Interviewer: The target is an Alphaproteobacteria protein of the histidine phosphatase superfamily (Branch 1).

Target sequence: MTWCIYLTHPEVAIDPSVPVPEWGLSPLGQERAAKATDLPFAKEIGAVVTSAETKAIETAWFFTGKLDVPLHTRKDLHENDRSATGFLPPDEFEQVANRFFAEPQTSVRGWERAEDAQNRIVGGIRDVLSGMDRDIPVLFTGHGAAGTLLMCHLMGRPISRAYDQKRGGCWYRFEKDWLSTQTGSDLSWIEV

Starting minibinder: MSEPERGVRNLIRLFSPEFLLPPDELPDAVARFVAVLERNMPESPLIRELAERFRRLRERHGPENPMAAAEQFVEELAEAERQ

Co-folded model of the target and the binder:
């Protein structure tokens, strides 16, 4: 078994005329995604897995644009479902997000429960990896809350916002067997 | 290989046997990736032709048969790639 990278999409272009999953990267997000392809791990990636959201696919595109590697997409790797509230002003969003992580068994304001989101993300990643060569390094492109929930699982620690990224466009490396053993230690987000 | 051709190859690879795409995700996956190609290469004649072909297949099969449209589209792409 070998390693994976989890990389969150960078800045998005907000477009009120389309659903949020269809939002793509902003010009700044595109620049940062391109910069990510220069990271030391990039040339070792043997496959890329993305959520089905446009921003994650576009992030993955920069890697597959330089590498001749397979691309997979999975709906079950999407961000925690926040559709019950729609857009929230920043202060209100932060309060709900704090409760989301602090009360993982509660549907805060109708949001997907953090515990359910964690199980979905971990399950989806395990399922896609089970169909791949175990020795191929895999890049996942995804989302901040999903990636933080995965990080907590990999470390065998309770869900906590203390591990959350400070902005989009961050990554961490993990060993594939940590999905089962939950023995990762001191994982943290690295900004692109 | 040109950027549009690489985009089409990545689309074809989504549906190769080595990809474990859940069966019910195929129509949405094809549609989303075609939309991503159009968003990123709007001036490419290859991408316009690809998007037009997918649209015609969806019209032919109707909204009640999204799986059939997606399967035919992927098969046509795979055949074209082999040439």
């Amino acid at each position: 078994m070998t390693w994976c990278i989890y990389l969150t999409h960078p800045e998005v272009a907000i477009d009120p005329s389309v659903p949020v999953p269809e939002w793509g990267l902003s010009p700044l997000g595109q620049e940062r995604a391109a910069k990510a392809t220069d990271l030391p791990f990039a040339k070792e990636i043997g496959a890329v897995v993305t959520s089905a959201e446009t921003k994650a696919i576009e992030t993955a595109w920069f890697f597959t644009g330089k590498l001749d590697v397979p691309l997979h997409t999975r709906k079950d790797l999407h961000e925690n479902d926040r559709s019950a509230t729609g857009f929230l002003p920043p202060d209100e969003f932060e309060q709900v997000a704090n409760r989301f992580f602090a009360e993982p068994q509660t549907s805060v304001r109708g949001w997907e429960r953090a515990e359910d989101a964690q199980n979905r993300i971990v399950g989806g990643i395990r399922d896609v990896l089970s169909g791949m060569d175990r020795d191929i390094p895999v890049l996942f492109t995804g989302h901040g809350a999903a990636g933080t929930l995965l990080m907590c699982h990999l470390m065998g620690r309770p869900i906590s916002r203390a591990y959350d990224q400070k902005r989009g466009g961050c990554w961490y490396r993990f060993e594939k067997d940590w999905l089962s053993t939950q023995t990762g230690s001191d994982l943290s987000w690295i900004e692109v | 290989m040109s950027e549009p051709e690489r985009g089409v190859r990545n689309l074809i690879r989504l549906f190769s046997p080595e990809f474990l795409l859940p069966p019910d995700e195929l129509p949405d996956a094809v549609a989303r990736f075609v939309a991503v190609l159009e968003r990123n290469m709007p001036e490419s004649p290859l991408i316009r032709e690809l998007a037009e072909r997918f649209r015609r297949l969806r019209e032919r099969h109707g909204p009640e048969n999204p799986m059939a449209a997606a399967e035919q589209f992927v098969e046509e792409l795979a055949e074209a790639e082999r040439q």

Designer: All structures and effects on binding here are computed, and none has been measured.

Interviewer: Would changing binder arginine 13 to glutamine and leucine 14 to tyrosine let it outcompete the starting design?

Designer: No, it is predicted to lose badly. In helix 1, Arg13 forms a salt bridge with target Asp68 and hydrogen-bonds to the Val69 backbone, while Leu14 rests against target His72 and Thr73. The variant cannot be placed reliably. Lost charge or added bulk could be responsible.

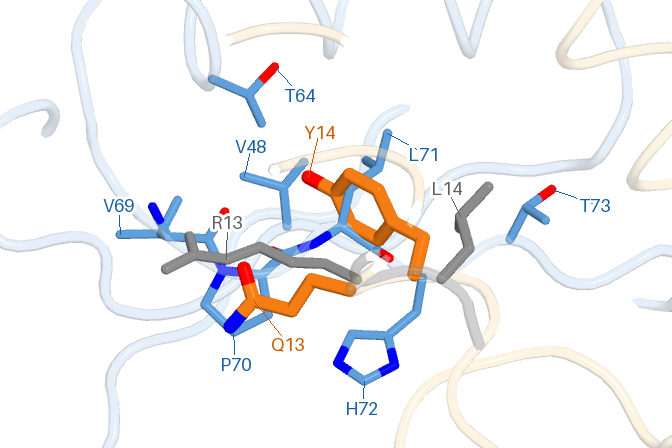
Arginine 13 to glutamine and leucine 14 to tyrosine, overlaid on the earlier pose near target Val69, His72 and Thr73, with old side chains gray, new ones orange and target residues blue. Each close-up shows one of several predicted models, with close polar atoms joined by dashes; the text counts only contacts that most of the models share.

Interviewer: Is it correct that changing binder phenylalanine 19 to isoleucine and leucine 21 to glutamate improves on the start?

Designer: No, predicted binding is far weaker. In the binder's loop, Phe19 lies against target Pro70, Leu71 and His72, and Leu21 grazes target Thr73. With a branched side chain and a new charge there, no dependable binding arrangement emerges. Either could be at fault.

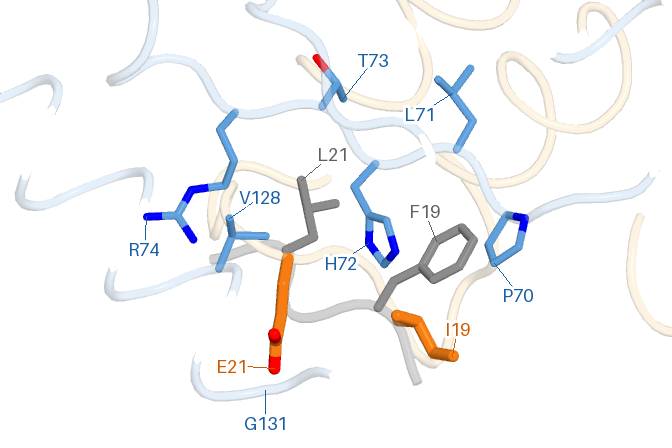
Phenylalanine 19 to isoleucine and leucine 21 to glutamate, overlaid on the earlier pose beside target Pro70 through Arg74.

Interviewer: Does changing binder arginine 39 to tyrosine make binding tighter or looser?

Designer: Much looser, in the prediction. From helix 2, Arg39 touches target Gly24, hydrogen-bonds to the Leu25 backbone and pairs with Glu58. Tyrosine cannot supply that positive charge, which may be why the variant's placement is uncertain.

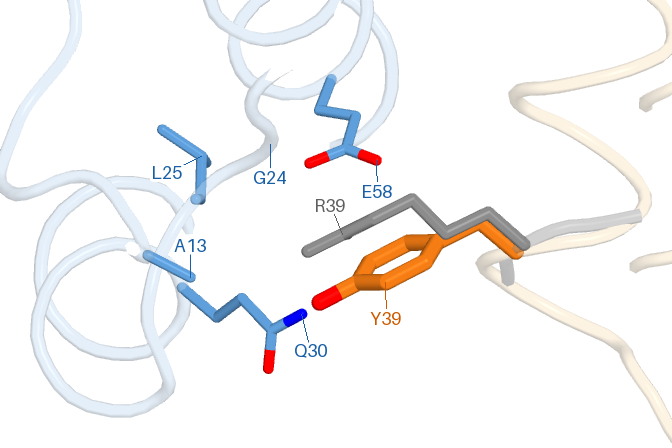
Arginine 39 to tyrosine, overlaid on the earlier pose near target Gly24, Leu25 and Glu58.

Interviewer: Should I prioritize a binder with arginine 13 to methionine and valine 36 to leucine?

Designer: No, expected binding falls sharply, with no convincing complex. Methionine cannot keep the salt bridge to target Asp68, and leucine may crowd target Thr54, Ile57 and Trp61, where valine sits. Neither round replacing Arg13 isolates its contribution.

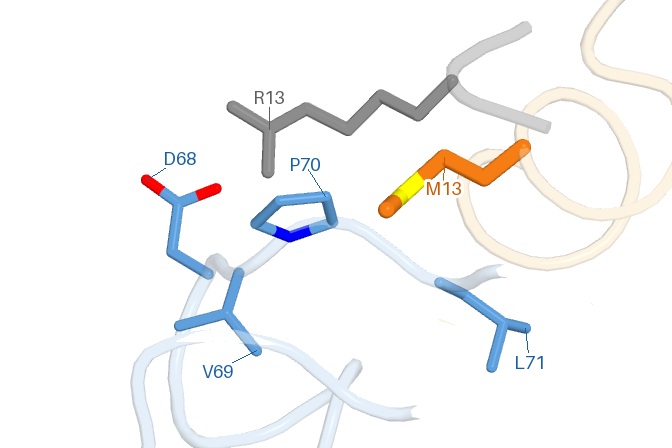
Arginine 13 to methionine beside target Asp68 through Leu71.

Interviewer: Does aspartate 28 to glutamate render the binder less effective?

Designer: No, it is predicted to be about equally effective. Both acids reach from helix 2 to form a salt bridge with target Lys75. The longer glutamate also packs against it, without evident benefit, so the start remains the current lead.

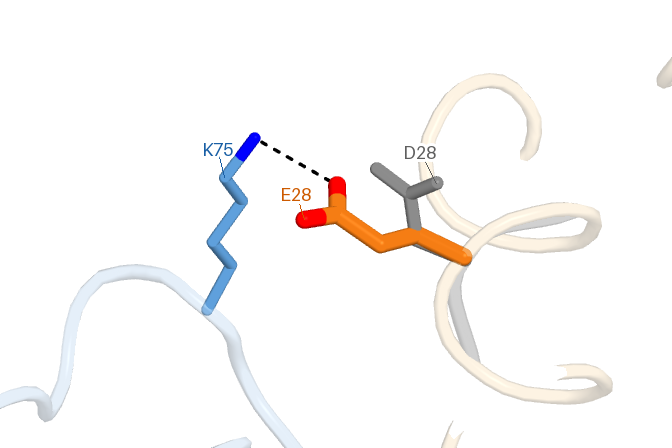
Aspartate 28 to glutamate beside target Lys75.

Interviewer: Would a binder with phenylalanine 19 to serine and leucine 21 to threonine outcompete the current lead?

Designer: Yes, by a wide predicted margin, and both replacements carry forward. Ser19 gives up the ring's packing and only brushes target Leu71 and His72. Thr21 packs against target Thr73 and hydrogen-bonds to its backbone, which a leucine side chain cannot do. Elsewhere, binder Asn10 gains contact with target Trp61 and Leu71. Smaller polar residues may seat the loop better, though neither earns the credit alone.

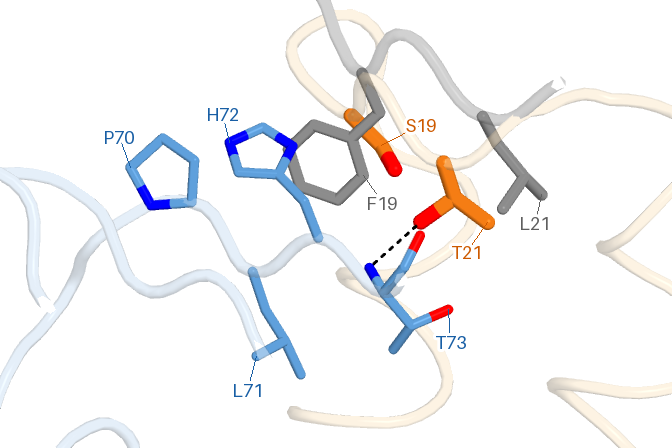
Phenylalanine 19 to serine and leucine 21 to threonine along target Pro70 through Thr73.

Interviewer: Is it correct that a binder with glutamate 18 to histidine and proline 22 to valine outperforms the current lead?

Designer: No, it is predicted to underperform greatly. Glu18 leans on target Pro70, whereas histidine only skims target His72. Valine preserves proline's contact with target Arg74 but restrains the backbone less, so a floppier loop may contribute.

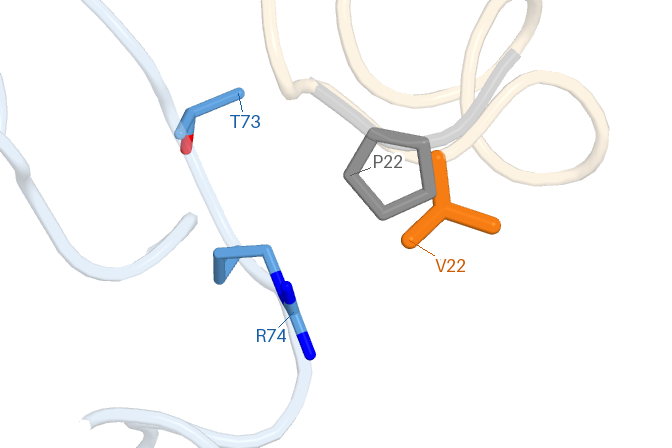
Proline 22 to valine beside target Thr73 and Arg74.

Interviewer: With glutamate 25 to aspartate, does the binder hold more tightly or more loosely?

Designer: More loosely, as modelled. Both versions of this helix 2 residue touch target Lys75 and hydrogen-bond to its backbone. The shorter acid may shift the binder to keep that bond, since packing changes elsewhere, including loss of binder Glu18's contact with target Pro70.

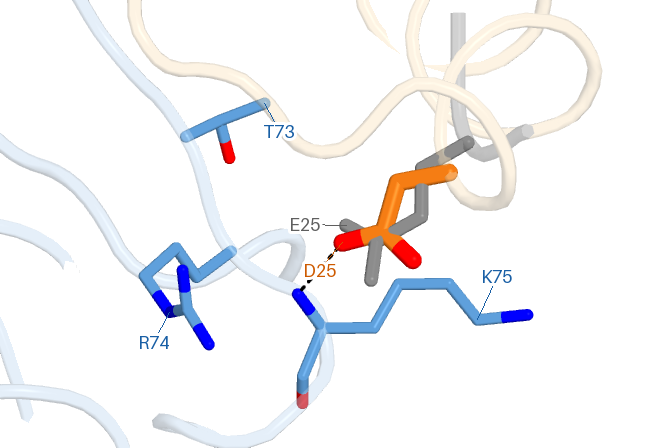
Glutamate 25 to aspartate near target Thr73, Arg74 and Lys75.

Interviewer: Should I prioritize aspartate 28 to isoleucine when choosing binders to make?

Designer: Yes, predicted binding rises, and this becomes the current lead. Isoleucine surrenders the salt bridge but still lies against target Lys75, whose hydrocarbon stem plausibly suits a nonpolar neighbor. Among other shifts, binder Arg9 regains a salt bridge with target Asp68, and binder Ala29 meets target Thr73.

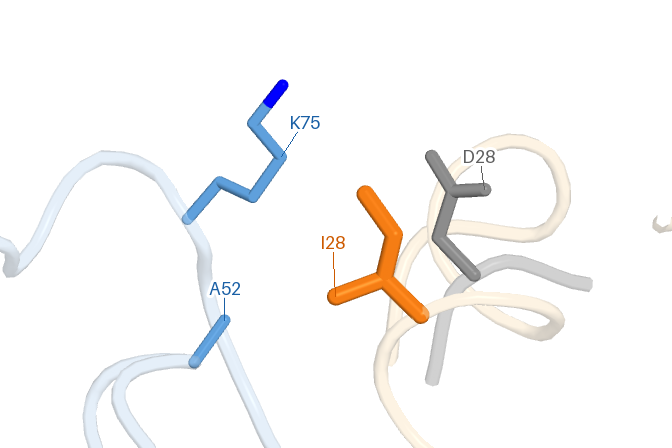
Aspartate 28 to isoleucine near target Ala52 and Lys75.

Interviewer: Does leucine 14 to valine render the binder less effective?

Designer: Yes, it is predicted to be less effective. Leucine only grazes target Leu71 and Thr73, while valine packs against both and His72, so the local contacts don't explain the drop. Losses elsewhere, including binder Arg9's salt bridge, may matter more.

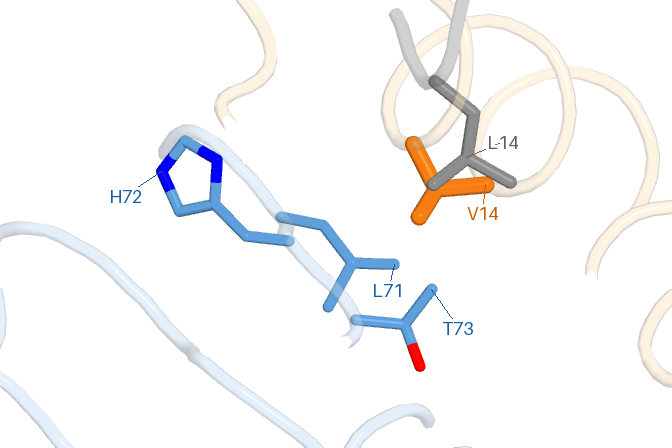
Leucine 14 to valine beside target Leu71, His72 and Thr73.

Interviewer: Would a binder with arginine 32 to glutamate and phenylalanine 33 to aspartate outcompete the current lead?

Designer: No, it is expected to lose heavily, and its position on the target is unresolved. In helix 2, Arg32 touches target Pro21, pairs with Glu22 and hydrogen-bonds to the Ala52 backbone. Binder Phe33 covers target Ile57, Trp61 and Leu71. One new acid would probably face a like charge, the other a hydrophobic patch.

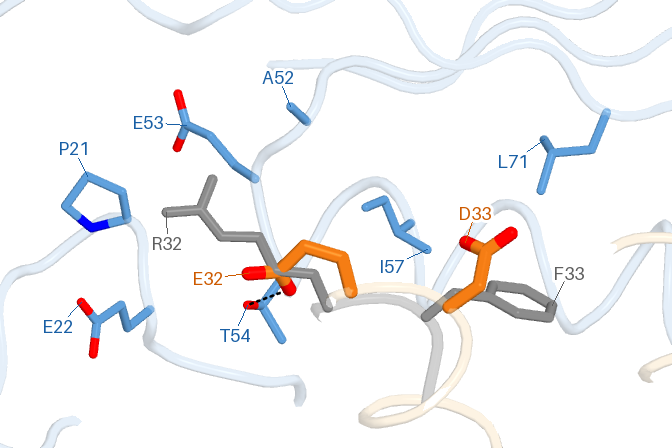
Arginine 32 to glutamate and phenylalanine 33 to aspartate near target Glu22, Ala52, Ile57 and Leu71.

Interviewer: Is it correct that changing binder serine 19 to leucine improves on the current lead?

Designer: No, computed binding is far poorer. Serine makes only glancing contact with target His72, yet leucine leaves no trustworthy complex. Perhaps the loop, as now seated, lacks room for bulk, although the starting loop accommodates phenylalanine.

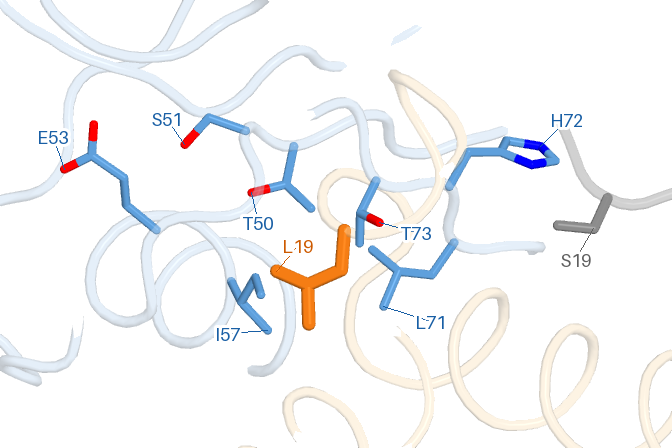
Serine 19 to leucine, overlaid on the earlier pose near target Leu71, His72 and Thr73.

Interviewer: Does changing binder glutamate 25 to asparagine tighten or loosen binding?

Designer: It loosens predicted binding greatly. Glutamate hydrogen-bonds to the backbone of target Lys75, while the asparagine variant has no reliable fit. Aspartate is shorter, and asparagine both shorter and neutral, so reach and charge may each count.

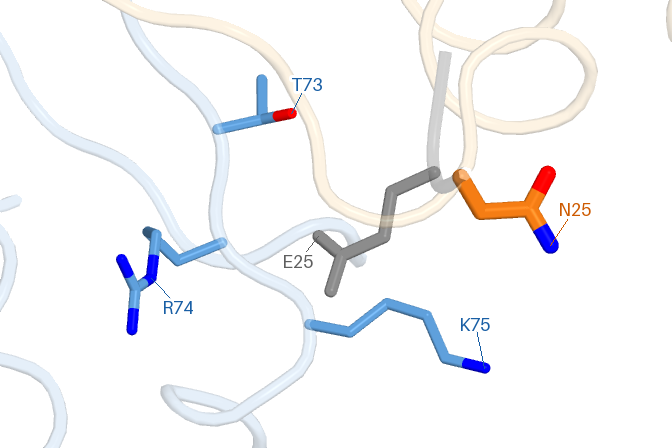
Glutamate 25 to asparagine, overlaid on the earlier pose near target Arg74 and Lys75.

Interviewer: Should I prioritize a binder with arginine 9 to phenylalanine and alanine 29 to leucine?

Designer: No, modelled binding drops steeply. Helix 1 loses Arg9's salt bridge to target Asp68, and phenylalanine finds no lasting partner. In helix 2, leucine touches target Thr73 as alanine does, but its bulk might displace the loop, where Pro22 loses contact with target Arg74. The two effects cannot be separated.

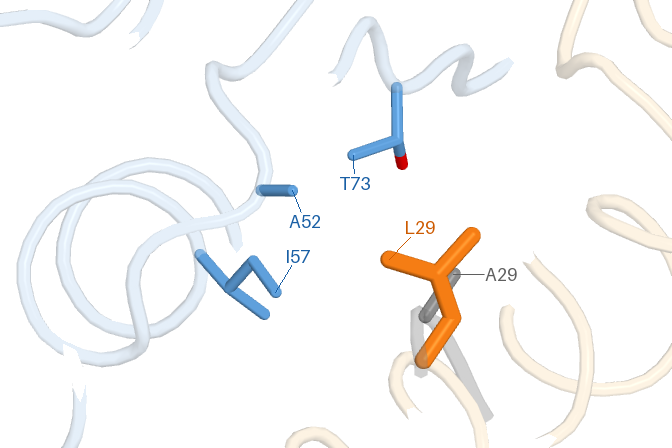
Alanine 29 to leucine near target Ala52, Ile57 and Thr73.

Interviewer: Does phenylalanine 33 to aspartate alone render the binder less effective?

Designer: Yes, far less, by prediction. Aspartate still touches target Trp61 but loses Ile57 and Leu71, and binder Arg32 loses its salt bridge to target Glu22. This replacement is damaging by itself, probably because it puts a charge against a hydrophobic surface.

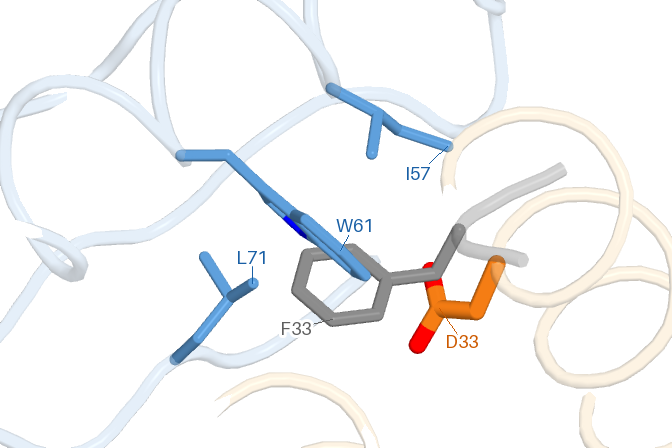
Phenylalanine 33 to aspartate beside target Ile57, Trp61 and Leu71.

Interviewer: Would a binder with glycine 7 to methionine outcompete the current lead?

Designer: No, it is predicted to fall far behind. Glycine scarcely reaches target Trp61, while methionine presses against Trp61 and Gly65. However, binder Asn10 and Arg13 lose their hydrogen bonds to target Thr64 and Val69, suggesting that the added bulk wedges helix 1 away.

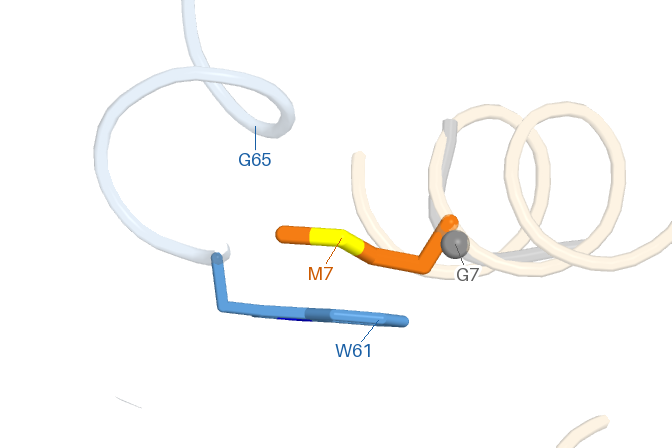
Glycine 7 to methionine beside target Trp61 and Gly65.

Interviewer: Which design is best overall?

Designer: The one combining phenylalanine 19 to serine, leucine 21 to threonine and aspartate 28 to isoleucine. It is predicted to bind far better than the start, with a confidently modelled interface.

Its sequence: MSEPERGVRNLIRLFSPESLTPPDELPIAVARFVAVLERNMPESPLIRELAERFRRLRERHGPENPMAAAEQFVEELAEAERQ

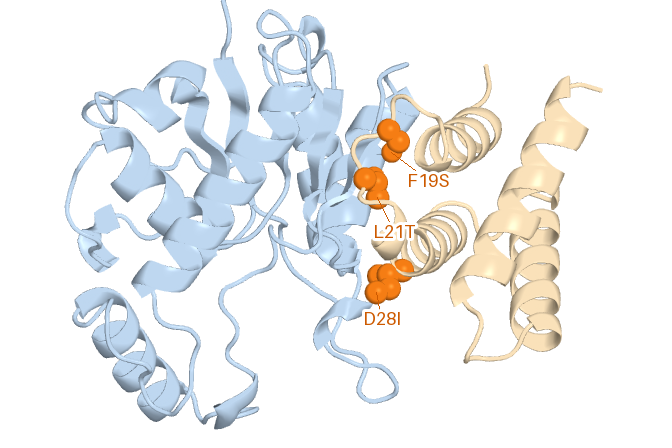
The whole final complex, with the target pale blue, the binder pale orange and side chains that differ from the start as orange spheres.

Interviewer: What does this target want from a binder?

Designer: The predictions favor a hydrophobic center on helix 2, with Phe33, Val36 and Leu37 covering the target patch around Trp61. Beside it, binder Arg32 and Arg39 pair with target Glu22 and Glu58. Target Lys75 is best matched by a long acid at binder position 25 and nonpolar isoleucine at 28.

In helix 1, the favored design keeps Arg9 and Arg13 facing target Asp68, Asn10 bonding to target Thr64, and leucine at 14. Its loop combines small polar Ser19 and Thr21 with packing from Leu20 and Pro22. Several of these preferences rest only on modelled contacts or paired replacements.

The predictions disfavor added bulk at binder positions 7 and 19, an acid at 33, a shorter side chain at 25 and tyrosine at 39. Extra local packing does not appear to pay when it disturbs contacts elsewhere.